Engineer: The target is a DUF732 domain-containing protein from Mycobacterium asiaticum: MTLQDHNYTKWLSESGVNYQGRVSTQWMIDQAHTTCSMLDQDPTPATYQATMARLVGGPGNFTQQEAKSTVYAAIQTYCHNHISLVFG

The starting design is an 89-residue minibinder: SSSLKGFSPEEKRLFAELWNVQYEAGGDEAEAEALLRRRSREIRRRFAAVARKVLEEFADVDEDDGGPEFVAAHIKRRTRALLEALERA

Here is the predicted structure of the unmutated complex.
Amino acid sequence: MTLQDHNYTKWLSESGVNYQGRVSTQWMIDQAHTTCSMLDQDPTPATYQATMARLVGGPGNFTQQEAKSTVYAAIQTYCHNHISLVFG
Amino acid sequence: SSSLKGFSPEEKRLFAELWNVQYEAGGDEAEAEALLRRRSREIRRRFAAVARKVLEEFADVDEDDGGPEFVAAHIKRRTRALLEALERA
């Protein structure tokens, strides 16, 4: 795990995203990179919403709130250049 | 809910630039202040103005919310810290 990965998992813990027991840490990291890849290809509010919806509909059984916090952490950690989409 | 939707494009750009300072500082308050001190007085005034506007927009956000409004709370906390660093710089 990289330093970024450690920072990401720390953010998830602090935000109350308790994913362990549902999906692996590596799965969460992989999804963060998918979030960033989606936004790199299409940095729009619609795509930002899709990154959250994808998590809600996925194997982690994430709530809307957990998905929002997860995507926030992913963008801040791995693709900070997209952070304005979080602001609205 | 609280957002920057009502902000002008210039205000959004300034806030994103200010937000980048805390990212570059790695969350270190002293480093963020040092980075801000290297900016012109005029840029720092513009940053402070937009930070105050964000704090006004987020006035009803509980900074300690760890649940449904965590993202807004975190944005408010970091914005307040940046404003305090701007005022010290």

Where do they meet?

Analyst: On a mostly helical target surface. The binder's Leu4 and first helix face target Gln76, His80, Ile83 and Phe87, while its fourth helix lies against target Trp11, Ser15, Lys68, Tyr72 and Phe87. All structures and binding outcomes here are computed estimates, and none has been measured.

Engineer: Is the binder stronger with the replacements Tyr23Leu/Gly66Thr?

Analyst: Yes, predicted stronger, so this candidate becomes the current lead. In the first helix, Tyr23 rests on target His80, whereas Leu23 reaches Gln76 as well. Loop position 66 only grazes target Ser15 either way. The smaller leucine may fit better, but the two effects cannot be separated.

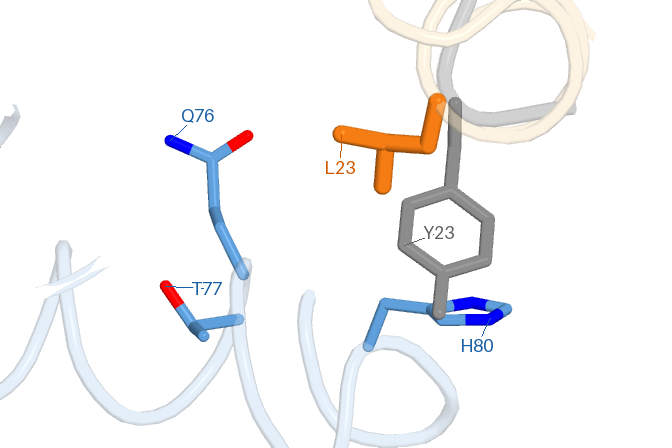
Tyr23Leu beside target Gln76, Thr77 and His80, with the old side chain gray, the new one orange and target residues blue. Here and below, any dashes link polar atoms that lie close in one sampled model; the description keeps to bonds found in a majority of the models.

Engineer: Would Glu24Asp/Val71Ile be worth keeping?

Analyst: No, predicted binding declines. Asp24 gains a hydrogen bond to target His80, but binder Asn20 loses its own. In the fourth helix, Ile71 keeps valine's contacts with target Lys68 and Tyr72 but not Ser69. Binder Ile75 also leaves Tyr72, and Leu4 loses its backbone bond to target Phe87. Either replacement could be responsible.

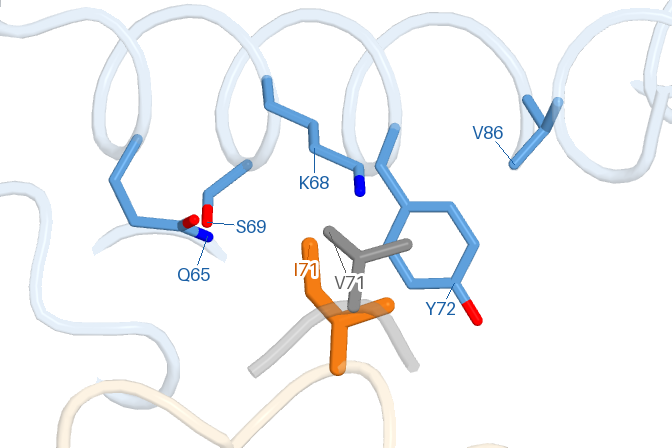
Val71Ile with target Lys68, Ser69 and Tyr72.

Engineer: Is Trp19Phe predicted to be the better binder?

Analyst: Yes, predicted better, and it becomes the current lead. This first-helix ring gives up its packing and hydrogen bond with target Gln76 but stays against Ile83 and Phe87. Binder Arg78 now bonds to Gln76, and Asn20 shifts its bond to the target His80 backbone. A smaller, nonpolar ring seems to suit this hydrophobic patch.

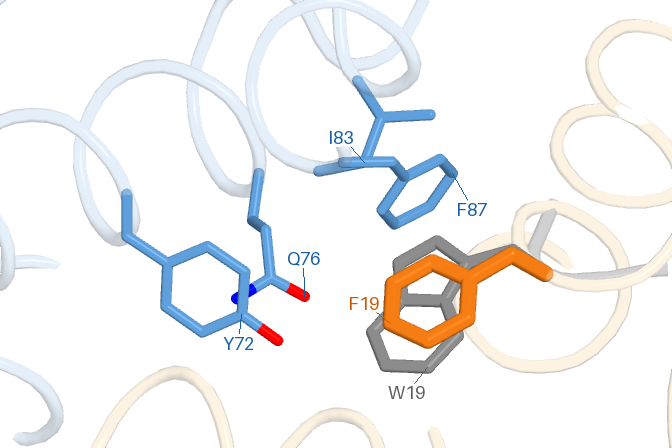
Trp19Phe with target Tyr72, Gln76, Ile83 and Phe87.

Engineer: Would you expect Arg78Ala to help engagement?

Analyst: No, it is expected to hinder it. Arg78, in the fourth helix, hydrogen-bonds to target Gln76, while alanine makes no lasting contact. Losing that polar reach is a plausible cost, so arginine stays.

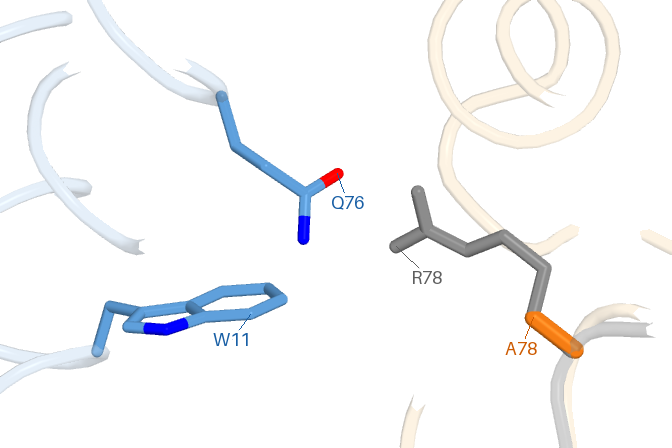
Arg78Ala near target Trp11 and Gln76.

Engineer: How do you rate Ser2Ala/Gln22Phe?

Analyst: Most likely beneficial, by prediction, and both enter the current lead. Neither loop position 2 nor first-helix position 22 holds a contact with the target before or after, and hydrogen bonds to target Gln65 and Gly88 disappear elsewhere. The contacts do not explain this gain.

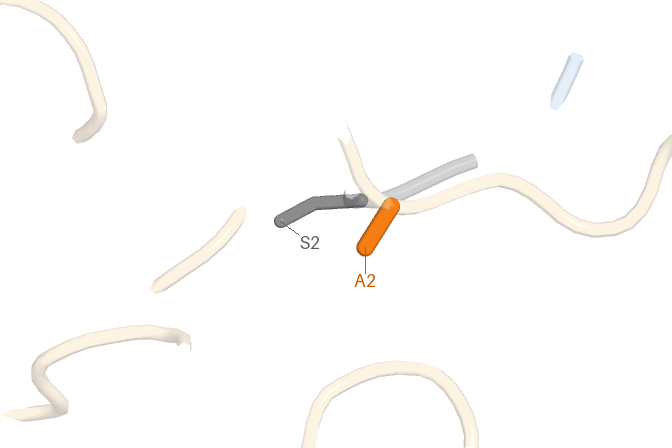
Ser2Ala, with no target residue close enough to draw.

Engineer: Does Phe70Arg make a stronger binder?

Analyst: No, a weaker one is predicted. Phe70, in the fourth helix, lies against target Ser15. Arginine keeps that contact and adds a hydrogen bond to the serine's backbone, but binder Gly67 loses its bond to target Gln65. A flexible, charged chain may cover this spot less well than a ring.

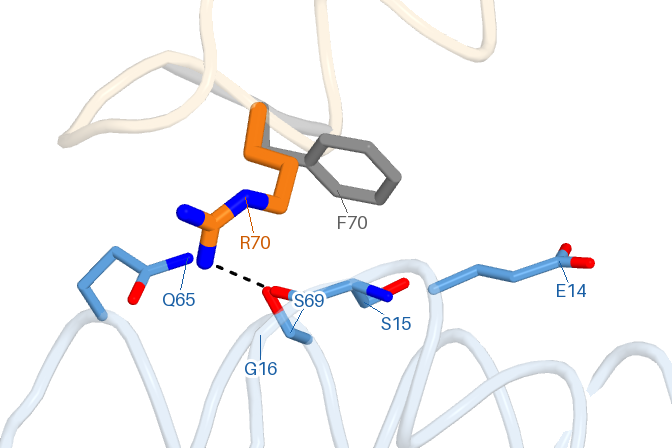
Phe70Arg with target Glu14, Ser15 and Gln65.

Engineer: Would Val71Ile be worth adopting on its own?

Analyst: No, predicted binding falls sharply. Both side chains touch target Lys68 and Tyr72, but with isoleucine, binder Ile75 loses Tyr72 and Gly67 loses its bond to target Gln65. New contacts with target Trp11 and Gly88 do not compensate. The extra carbon may nudge the helix out of place.

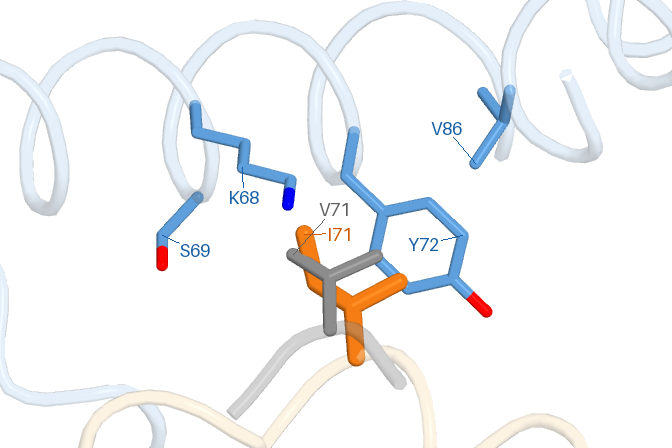
Val71Ile amid target Lys68, Ser69, Tyr72 and Val86.

Engineer: Does Lys12Ile/Ala16Met come out as the better binder?

Analyst: No, predicted far worse. In the current lead's first helix, Lys12 brushes target Gly88, and Ala16 sits just off Ile83, Ser84 and Phe87. The candidate has no reliably modelled placement, so its contacts are unknown. Methionine might crowd that space, though isoleucine could be to blame too.

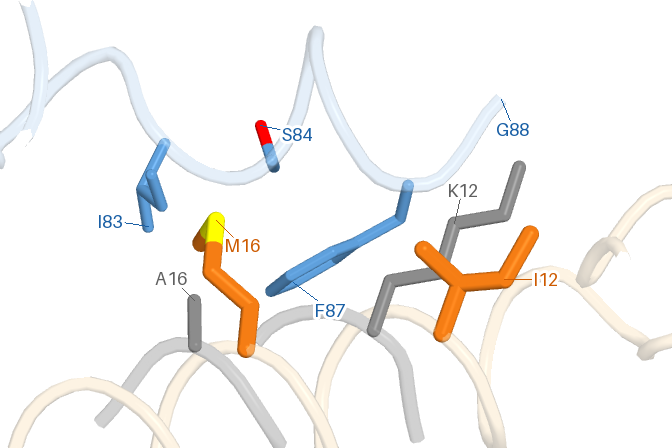
Lys12Ile/Ala16Met with target Ile83, Ser84, Phe87 and Gly88.

Engineer: Should Phe58Tyr help the binder engage?

Analyst: Yes, it is predicted to help, and it joins the current lead. Phe58, in the third helix, has no persistent target contact, while tyrosine just reaches target Phe87. The added hydroxyl may fill out the interface's edge, but so faint a contact explains little.

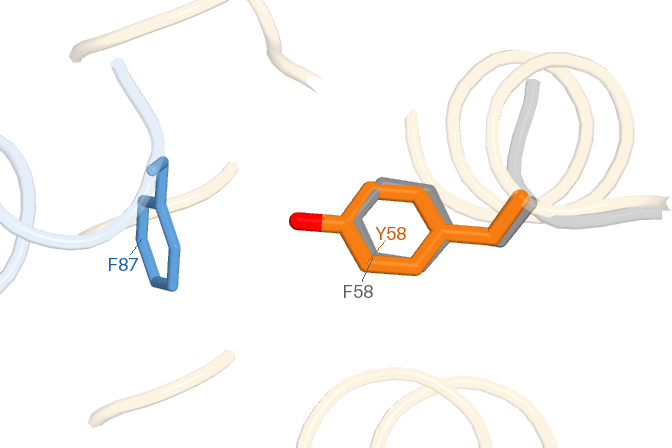
Phe58Tyr near target Phe87.

Engineer: What is your rating of Leu23Phe?

Analyst: Probably harmful to predicted binding, so leucine stays. Both residues lie against target Gln76 and His80, so the contacts offer no clear reason. Since the earlier move away from tyrosine was part of a gain, an aromatic ring may fit less well here.

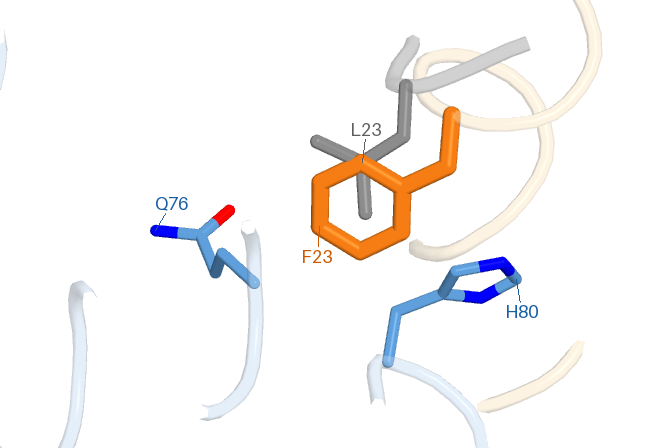
Leu23Phe against target Gln76 and His80.

Engineer: Is the Phe15Tyr/Phe19Tyr variant stronger?

Analyst: No, it is modelled as weaker. Both first-helix rings keep their packing, position 15 on target Phe87 and position 19 on Ile83 and Phe87. Tyr19 even adds a hydrogen bond to target Tyr72. Burying a hydroxyl costs it contact with water, which might outweigh the new bond, but neither replacement is isolated.

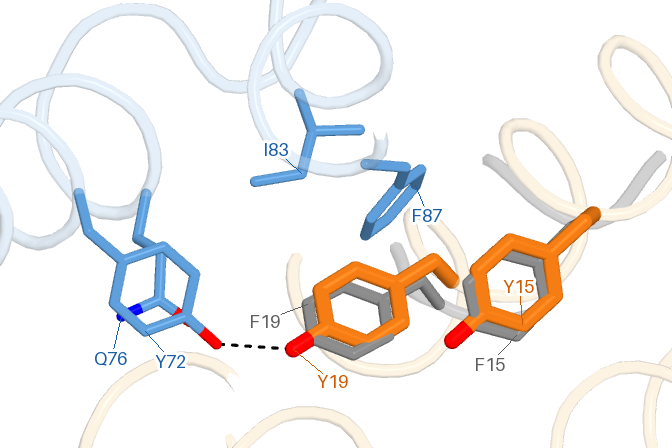
Phe15Tyr/Phe19Tyr with target Tyr72, Ile83 and Phe87.

Engineer: If Asn20Arg/Val71Ser were adopted, would it be worth keeping?

Analyst: No, predicted binding declines steeply. In the current lead, Asn20 touches target His80 and bonds to its backbone, while Val71 sits against target Lys68 and Tyr72. The candidate settles into no trustworthy pose. A long, charged residue at one anchor and a small, polar one at the other could each disturb the fit.

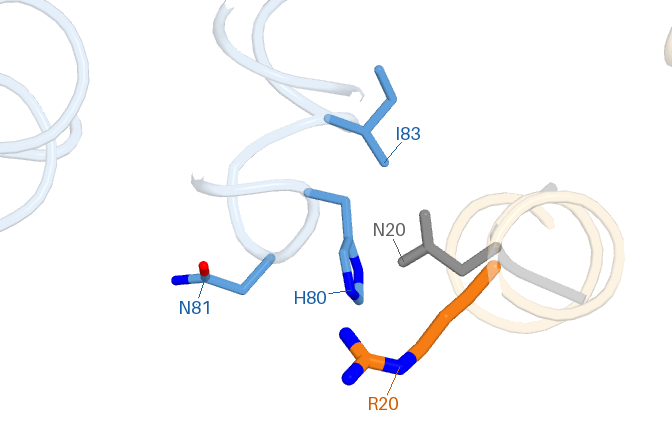
Asn20Arg, laid onto the earlier design's pose, with target His80, Asn81 and Ile83.

Engineer: Is Phe19His/His74Arg predicted to bind better?

Analyst: No, predicted worse. His19 keeps target Ile83 and Phe87 and adds hydrogen bonds to Tyr72 and His80. In the fourth helix, Arg74 still touches target Tyr72 and bonds to the Glu14 backbone, but loses histidine's bond to Tyr72 and its packing on Trp11. That lost ring contact, or added polarity at 19, may outweigh the new bonds.

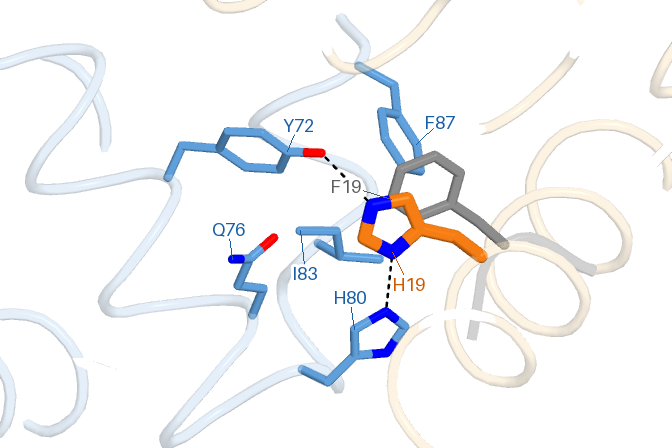
Phe19His with target Tyr72, His80, Ile83 and Phe87.

Engineer: Would you expect Asn20Asp/Leu23Lys to help?

Analyst: No, the prediction is poorer engagement. Asp20 still touches and bonds to target His80, but no longer through that residue's backbone. Lys23 stays on His80 and trades leucine's packing on target Gln76 for a bond to its backbone. Neutral side chains may suit this patch better, though the pair hides which matters.

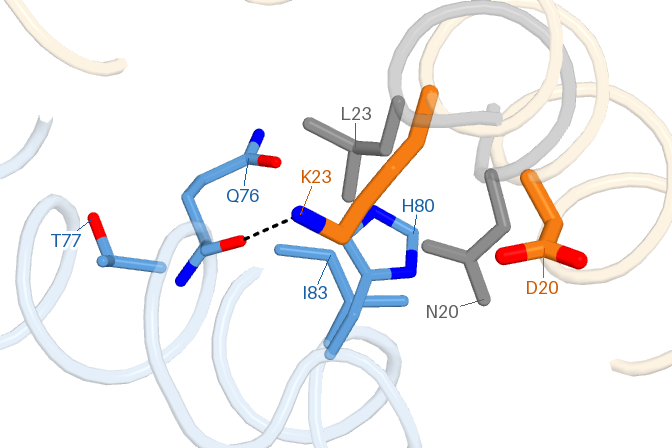
Asn20Asp/Leu23Lys with target Gln76, His80 and Ile83.

Engineer: How would you rate Ala16Gly?

Analyst: Likely harmful, going by the prediction. Both residues only skim target Ile83, Ser84 and Phe87, so the contacts reveal little. Glycine removes a methyl group and tends to loosen a helix, and either effect might matter beside binder Phe15 and Phe19.

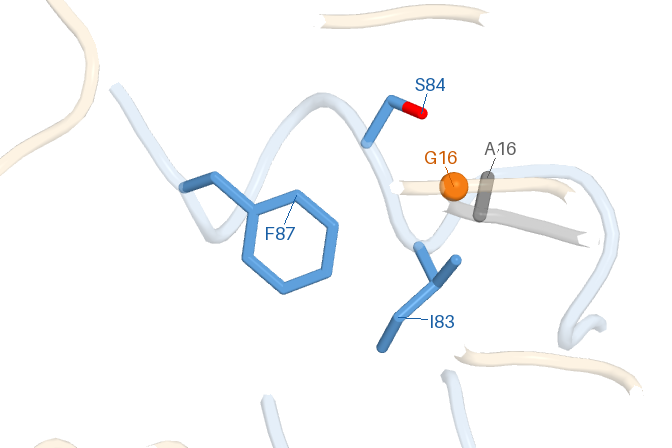
Ala16Gly facing target Ile83, Ser84 and Phe87.

Engineer: With Tyr58 now in place, does Val71Ile give a stronger binder?

Analyst: No, it is again predicted weaker. Position 71 keeps target Lys68 and Tyr72, but binder Ile75 loses Tyr72, as it does in each Ile71 candidate. That recurrence suggests the larger side chain interferes with its neighbor's packing.

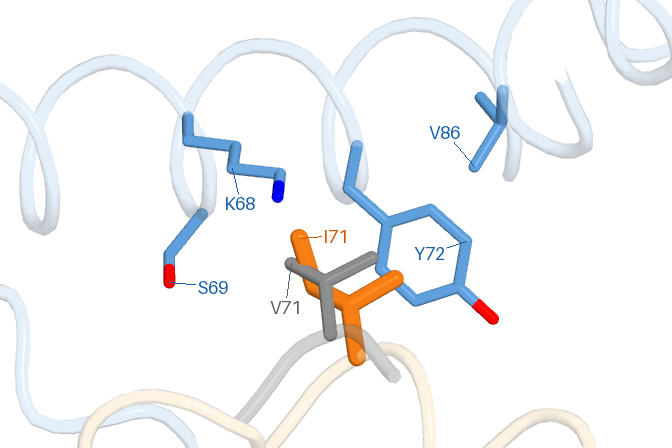
Val71Ile beside target Lys68, Ser69 and Tyr72.

Engineer: Would Phe15Ala be worth keeping for binding?

Analyst: No, computed binding drops heavily. Phe15 packs against target Phe87, which alanine scarcely reaches. Removing the ring probably leaves a gap in the hydrophobic cluster around that target residue.

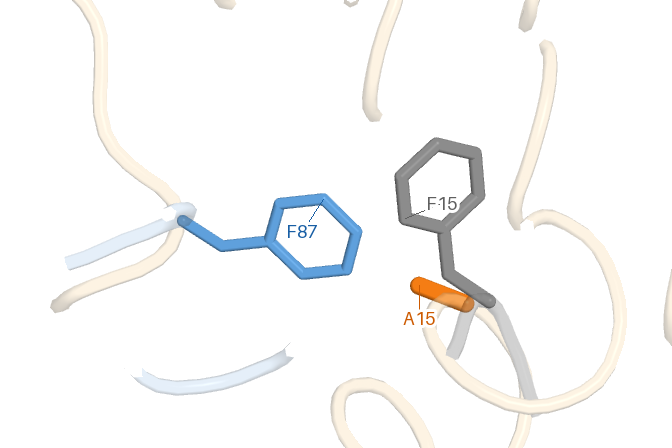
Phe15Ala opposite target Phe87.

Engineer: Is Asn20Met the better binder in the predictions?

Analyst: No, predicted much worse. Methionine still lies against target His80 but cannot replace the asparagine amide's hydrogen bond to its backbone. Packing alone appears insufficient here.

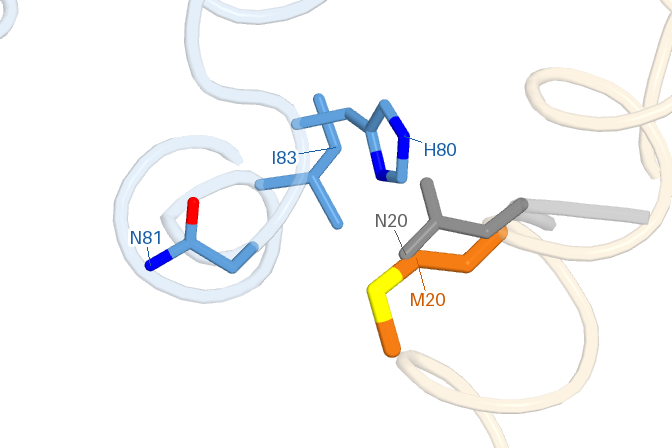
Asn20Met with target His80, Asn81 and Ile83.

Engineer: Should Lys12Arg/Val71Ala help engagement?

Analyst: No, it is expected to hinder it badly. Arg12 turns lysine's glancing contact with target Gly88 into a hydrogen bond to its backbone. Ala71 still touches target Lys68 and Tyr72, but with less side chain than valine. Underfilling that space is a plausible cause, although arginine cannot be cleared.

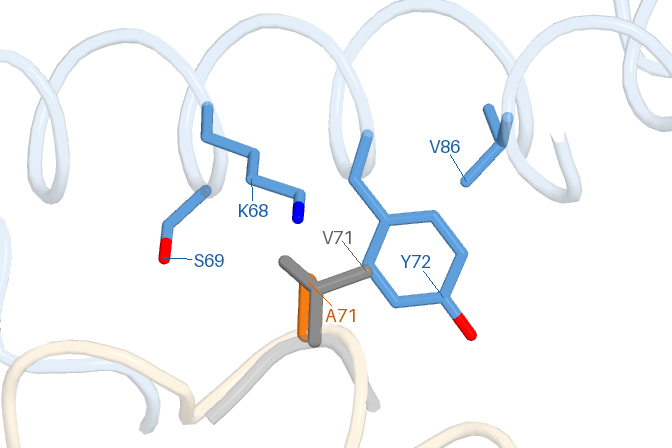
Val71Ala with target Lys68, Ser69 and Tyr72.

Engineer: Which design is best overall?

Analyst: The one carrying Ser2Ala/Trp19Phe/Gln22Phe/Tyr23Leu/Phe58Tyr/Gly66Thr, which is predicted to bind far better than the start and has a confidently modelled interface: SASLKGFSPEEKRLFAELFNVFLEAGGDEAEAEALLRRRSREIRRRFAAVARKVLEEYADVDEDDTGPEFVAAHIKRRTRALLEALERA

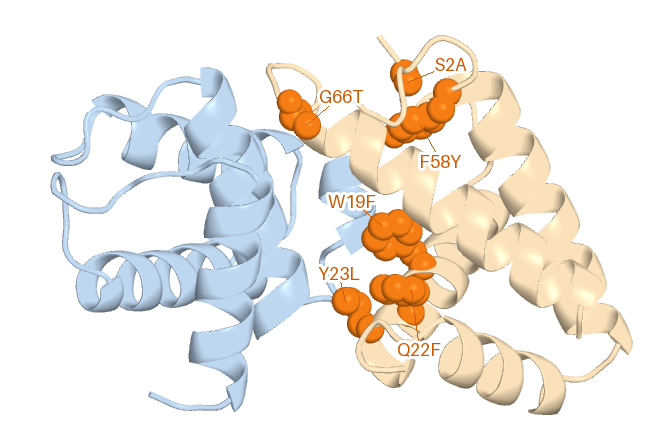
The final complex, with the target pale blue, the binder pale orange and side chains that differ from the start as orange spheres.

Engineer: What does this target want from a binder?

Analyst: The predictions favor a hydrophobic cluster around target Phe87, made of binder Leu4, Phe15, Phe19 and Ile75, with Leu4 adding a backbone hydrogen bond and Phe19 also covering target Ile83. Alanine suits the adjacent position 16, and tyrosine suits 58 at the edge. At target His80, they favor Asn20 for its backbone bond and leucine at 23, which also reaches Gln76.

In the fourth helix, they favor Phe70 against target Ser15, Val71 against Lys68 and Tyr72, His74 against Trp11 and Tyr72, and Ile75 staying on Tyr72. Arginine is preferred to alanine at 78, though its bond to target Gln76 does not persist in the final design.

They disfavor stripping the ring from 15 or 70, glycine at 16, methionine at 20, phenylalanine at 23 and isoleucine at 71. Smaller residues at 71 and tyrosine or histidine at 19 also look poor, but only on evidence from paired replacements. Several candidates gain hydrogen bonds yet lose predicted binding, so a new bond is no reason to sacrifice a side chain that fits.